How does a protein grip a surface that mixes oily side chains, acidic groups and exposed backbone? It has to cover the first while finding partners for the others, which give up water on binding. That is the problem posed to a nanobody by our target, a PqqD family protein from Bacillaceae.

Target sequence: MNIKLNKDLIVFEEDEEILLINMKENTFHSLDSISSIIWNKIEEYKQVDDVIKFISENSDGEKKIIRKDITEFIYNLEKVGVIEIDEKV

Starting nanobody: QVQLVESGGGLVQPGGSLRLSCAASGFTFSSSDFLATGWFRQAPGQGLEAVAAILSSGGSTYYADSVKGRFTISRDNSKNTLYLQMNSLRAEDTAVYYCAAMRRRRGYLSTGFDYWGQGTLVTVSS

Folding the sequences together gives this model.
Amino acid sequence: MNIKLNKDLIVFEEDEEILLINMKENTFHSLDSISSIIWNKIEEYKQVDDVIKFISENSDGEKKIIRKDITEFIYNLEKVGVIEIDEKV
Amino acid sequence: QVQLVESGGGLVQPGGSLRLSCAASGFTFSSSDFLATGWFRQAPGQGLEAVAAILSSGGSTYYADSVKGRFTISRDNSKNTLYLQMNSLRAEDTAVYYCAAMRRRRGYLSTGFDYWGQGTLVTVSS
Repeated sequence: MNIKLNKDLIVFEEDEEILLINMKENTFHSLDSISSIIWNKIEEYKQVDDVIKFISENSDGEKKIIRKDITEFIYNLEKVGVIEIDEKV
Repeated sequence: QVQLVESGGGLVQPGGSLRLSCAASGFTFSSSDFLATGWFRQAPGQGLEAVAAILSSGGSTYYADSVKGRFTISRDNSKNTLYLQMNSLRAEDTAVYYCAAMRRRRGYLSTGFDYWGQGTLVTVSS
């Protein structure tokens, strides 16, 4: 699954946390330090499975729980309109 | 308790200027507990619109397209006060203006601002 960032999105990073501003909708979203790491990999890979693989391989937690949490996070980012997920194979 | 109190609203002619102030108590605008502070407005019969915001560091600002080049957000940390300088005012700028603050939260995704003032009315009319 490919990830597209919303073209009207402004990204600010301060103190390892991220503020996302949707300029078209005038909405503000904040990410904590952990979610900001995930966001940086979203920007880098633009691919859902690559993000999950990286975080799962670089975390000490249970891999099934990590995969579920990251998938939910990515879904919620799409739900609030900061990304689009293309489900093409 | 966190409180935000706006002042400086009033009646002004088109093309005029106003400076809004937002005094904070119970926290400091420069505190690491907060990510951003800003101004929102609500025109009669309309929803809330984000106008401008400034990050807690004071280095980055956001402006809605409708106010870019006319409005300036600023912060005076010694007075714990947020400002909105509004120049070249137009009738469509008539609204109640609200100061708001966004906390840094533990949680992977947070949306919106947490603390709000009671608002100050700006009327732009001949």

Every structure and outcome here is computed, not measured. Numbering runs sequentially along each chain, with no antibody scheme. Each round makes substitutions in the template, the best binder so far.

We begin with R104Y, in CDR3, where arginine forms a salt bridge with target E17. Would the variant bind better or worse? Worse, by prediction. No reliable bound arrangement emerges, so we can only infer that the lost charge matters.

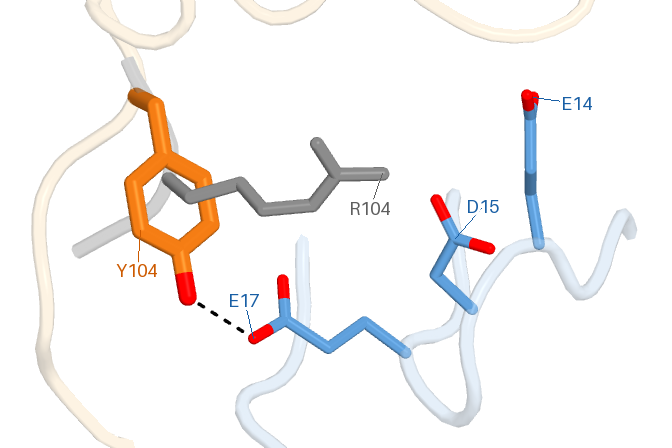
R104Y near target E14, D15 and E17, with the old side chain gray, the new one orange and target residues blue. These views use one predicted model apiece and draw its polar contacts as dashes; the description keeps to bonds found in a majority of the models.

L109W enlarges a CDR3 leucine nestled among target L31, N76, L77 and V80. Is that enhancing, neutral or detrimental? Neutral, as modelled. Tryptophan adds target H29 and F73, but binder L35 and Y62 lose contacts, perhaps offsetting the gain. Leucine stays.

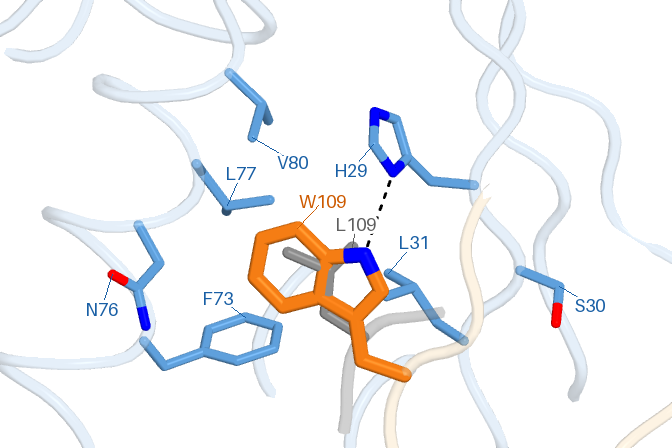
L109W among target H29, L31, F73, N76, L77 and V80.

S56R/T111N changes a CDR2 serine with no regular partner and a CDR3 threonine hydrogen-bonded to target H29. Does the binder become less sticky? No, it is predicted to be about equally sticky. N111 keeps the bond, and R56 pairs with target E14, D15 and E17, possibly only repaying the cost of shedding water. Neither is kept.

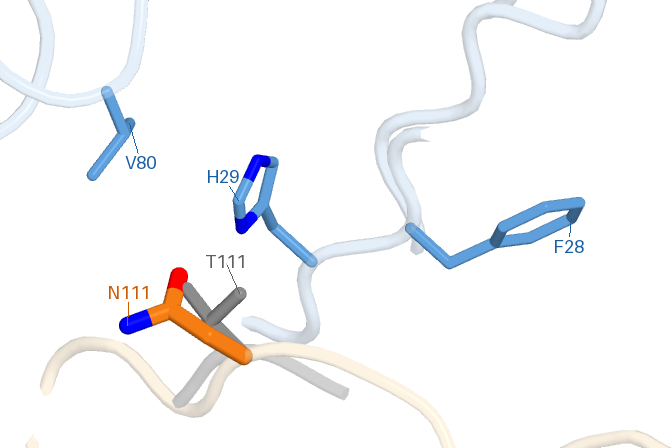
T111N beside target F28, H29 and V80.

G107L gives a side chain to a CDR3 glycine that grazes target D32. Does it raise binding? It doesn't; predicted binding is flat. Leucine bonds to D32 backbone to backbone, but its side chain apparently adds little.

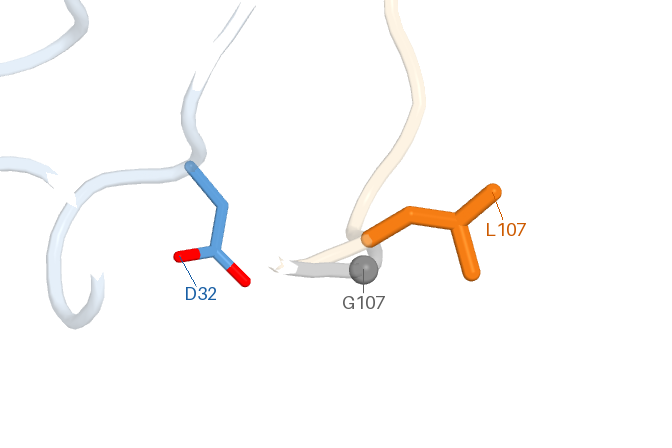
G107L beside target D32.

L55R replaces a CDR2 leucine lying against target F12, E14 and L19. Should we call it a downgrade? No, the prediction is a lateral move. Arginine bonds to the F12 backbone and pairs with E14, plausibly trading nonpolar contact for polar. The template is unchanged.

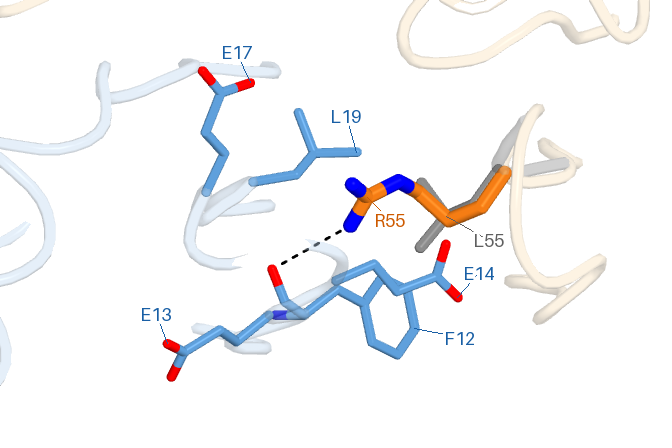
L55R near target F12, E14 and L19.

G107P puts proline in place of that glycine beside target D32. Is binding diminished? No, it is predicted to be greatly enhanced, and this becomes the template. Proline itself still only grazes D32, but binder R104, R105 and R106 gain polar links to target E14, E17 and S30 respectively, while binder Y62 and M102 lose some contact. Proline restricts the backbone, so it probably holds CDR3 in a useful shape.

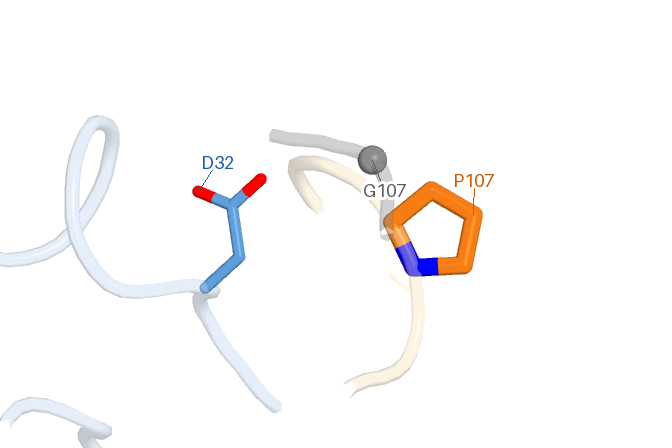
G107P beside target D32.

L109W returns, with the leucine now touching target H29, L31, N76 and L77. Better or worse than this template? Worse, the prediction says. Tryptophan also reaches target F73 and V80, so the contacts don't explain the decline. In neither setting does extra bulk help.

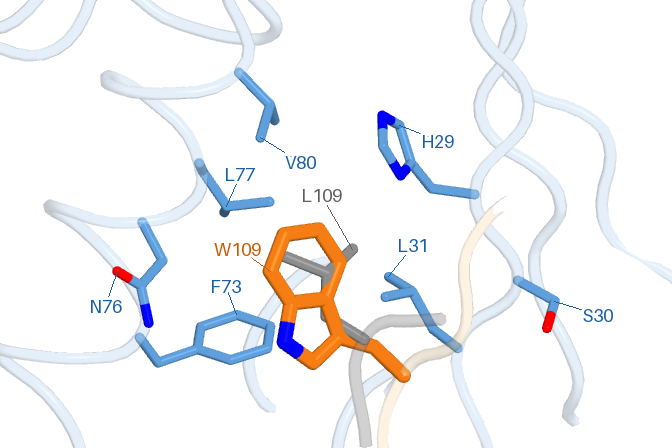
L109W among target H29, L31, F73, N76, L77 and V80.

G58S/Y62V alters CDR2 at a glycine without a stable contact and a tyrosine covering target I10, I21 and M23. How would you classify its effect on affinity? Enhancing, as computed, and both join the template. S58 hydrogen-bonds to target E14, while the smaller V62 covers the same hydrophobic patch. Either or both could be responsible.

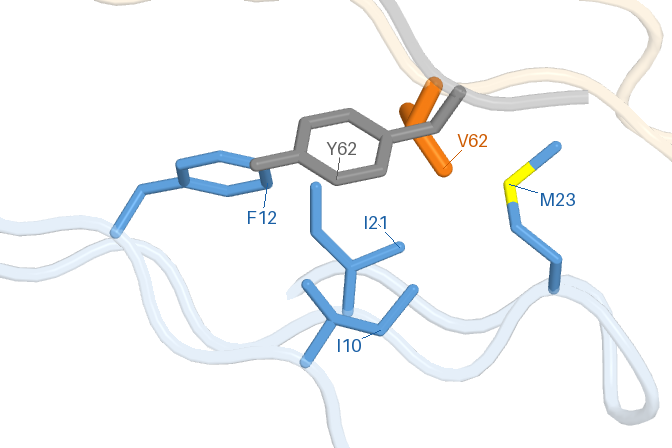
Y62V against target I10, F12, I21 and M23.

Y108R replaces a CDR3 tyrosine that leans on target F73 and bonds through its backbone to target D32. Is the binder less sticky now? No, it is predicted to be stickier, and arginine is carried forward. The backbone bonds persist, and the F73 contact gives way to a salt bridge with target D69, the likely source of the gain.

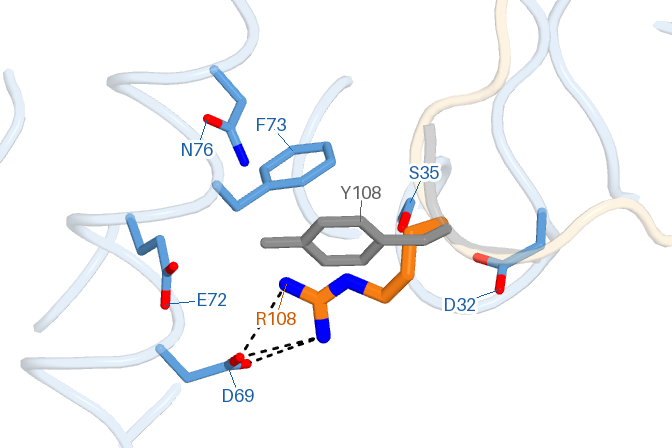
Y108R near target D32, D69 and F73.

A36S/P107L changes a CDR1 alanine that brushes target L19 and the proline skimming target D32. Does this raise binding? It doesn't; it lowers predicted binding. S36 has no lasting contact and L107 bonds to the D32 backbone, while binder R105 and R106 lose their hydrogen bonds. That fits a shaping role for proline, though A36S may contribute.

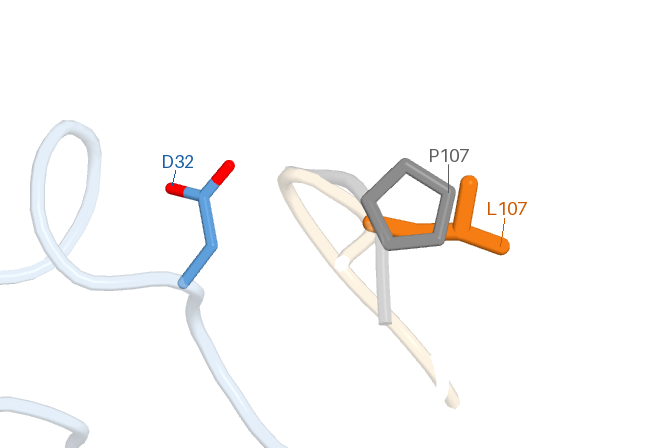
P107L beside target D32.

F34I swaps a CDR1 phenylalanine that has no consistent contact with the target. Is it a downgrade? Yes, a large predicted one. Isoleucine makes no steady contact either, yet binder L35, A50 and R105 lose contacts with target E14, F28 and E17 respectively. The ring may support the binding loops from within.

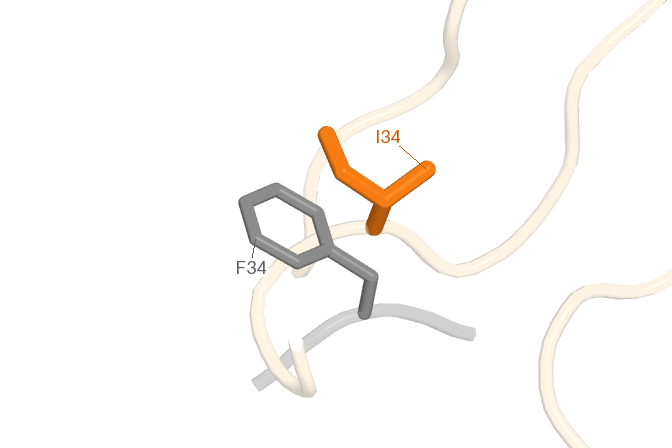
F34I, with no target residue close enough to be drawn.

S57K/R106K replaces a CDR2 serine whose backbone bonds to target E14 and a CDR3 arginine bonded to target S30. Is binding diminished? Yes, sharply, in the prediction. K57 pairs with target D15 as binder R104 loses that partner, and K106 merely brushes target D32. Competition for D15 or the missing S30 bond could be to blame.

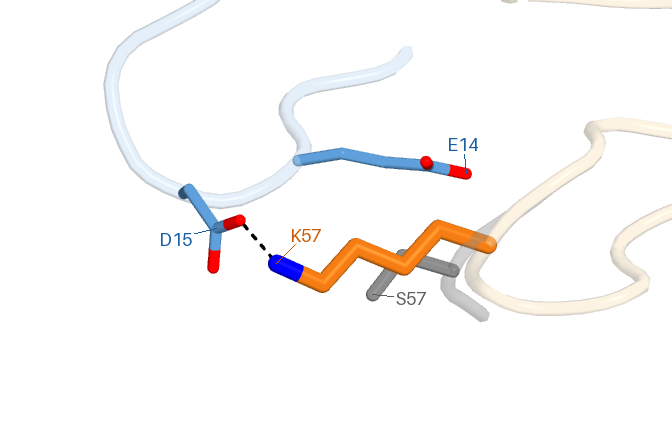
S57K near target E14 and D15.

R105F changes a CDR3 arginine that holds target E17 through its backbone. Would this bind better or worse? Neither; it is expected to bind about the same, and is not kept. Phenylalanine preserves the bond and rests against E17, suggesting that the backbone matters more than the charge here.

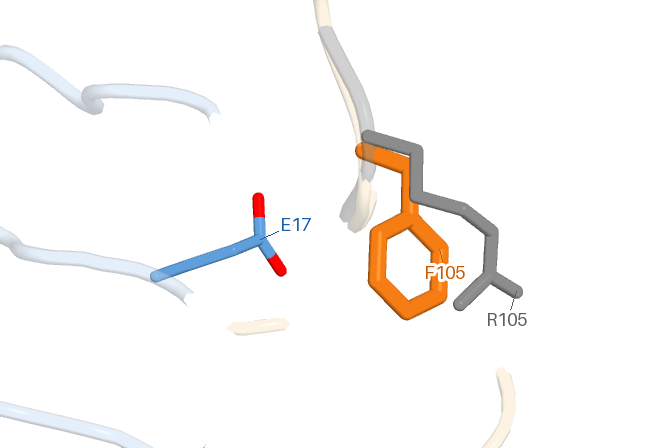
R105F beside target E17.

R108P removes the arginine linked to target D32 and D69. Enhancing, neutral or detrimental? Detrimental, as modelled. Proline keeps a backbone bond to D32 and adds one to target S35, but the salt bridge is gone, again pointing to the value of a charge facing D69.

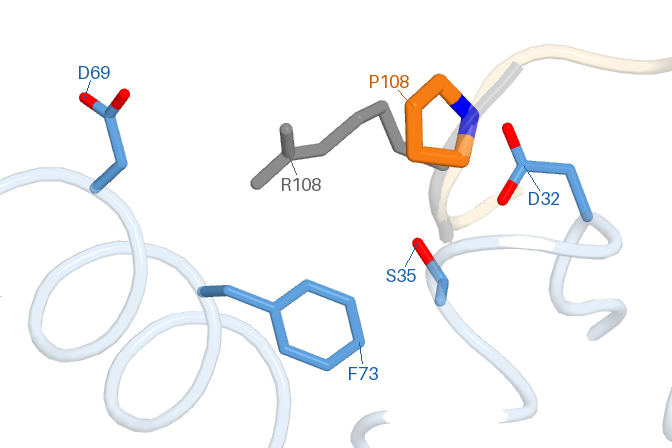
R108P near target D32, S35, D69 and F73.

A53V enlarges a CDR2 alanine that sits against target F28. Does the binder lose stickiness? Yes, it is predicted to be far less sticky. Valine also reaches target M23, but binder A50 loses its hold on target N26. The branched side chain probably disturbs a close fit.

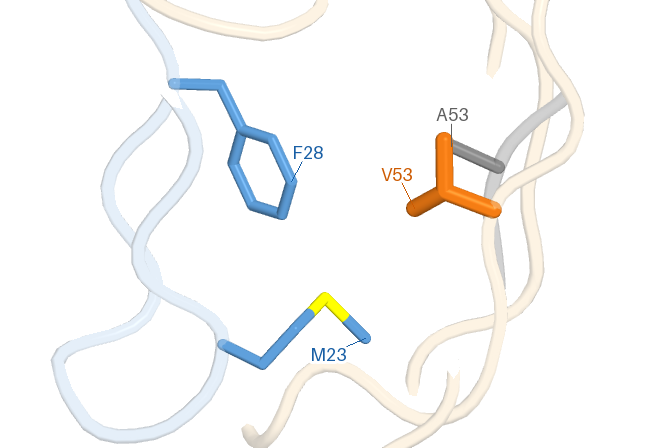
A53V against target M23 and F28.

M102W replaces a CDR3 methionine lying across target L19 and F28. Does binding rise? No, computed binding falls. Tryptophan adds target I21, H29 and S30, while binder A53 parts from F28. The rigid ring may wedge the neighboring surfaces apart.

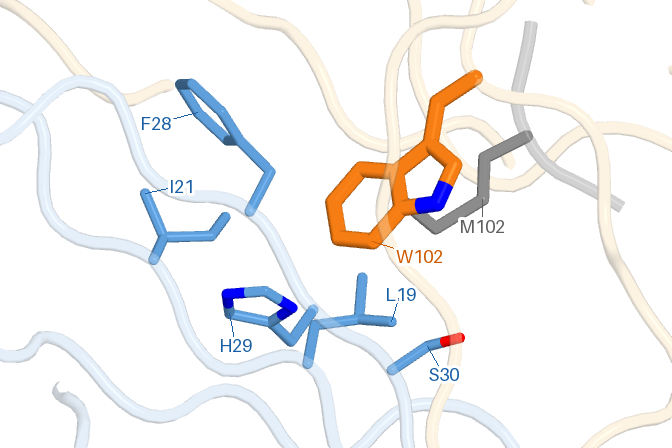
M102W among target L19, I21, F28, H29 and S30.

S57R/R108P changes the serine bonded to target E14 and the arginine paired with target D69. Should we count this a downgrade? Yes, a severe one by prediction. R57 gains a salt bridge to target D15, but P108 cannot pair with D69, and binder L35 and R105 lose contacts. Since R108P alone costs less, S57R probably adds to the harm.

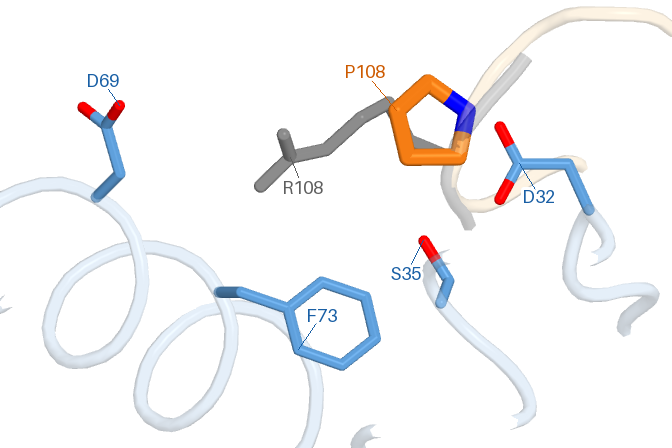
R108P near target D32, S35, D69 and F73.

The best design overall carries G58S/Y62V/G107P/Y108R and is predicted to bind far better than the start.

Final sequence: QVQLVESGGGLVQPGGSLRLSCAASGFTFSSSDFLATGWFRQAPGQGLEAVAAILSSSGSTVYADSVKGRFTISRDNSKNTLYLQMNSLRAEDTAVYYCAAMRRRRPRLSTGFDYWGQGTLVTVSS

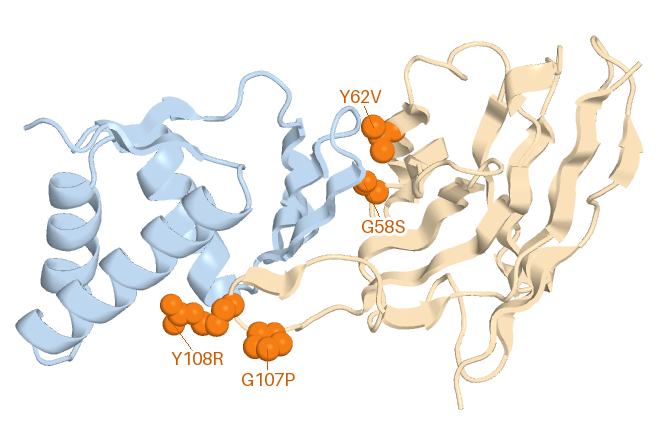
The final complex, with the target pale blue, the binder pale orange and the side chains that differ from the start as orange spheres.

So what does this target want? The predictions favor a CDR3 that lays its backbone along target F28, S30 and D32, using binder G112, S110 and R108, with proline at 107 apparently setting the shape. They favor well-placed arginines: binder R104 facing target D15 and E17, and binder R108 facing target D69. Near target E14, they favor small polar residues at binder 57 and 58, although neither position is varied alone.

On the hydrophobic face formed by target F12, L19, I21, M23 and F28, the favored side chains are nonpolar and mostly modest in size: binder L35, A50, A53, L55, V62 and M102, alongside F40 and F113. Binder L109 is enough for the patch around target L31 and L77.

The predictions argue against added bulk at binder 53, 102 or 109, against removing the charge at 104 or 108, and against giving up the ring at 34, even though it has no steady target contact. Long basic side chains at binder 57 are also suspect. Here, an extra contact or salt bridge is not by itself a sign of better predicted binding.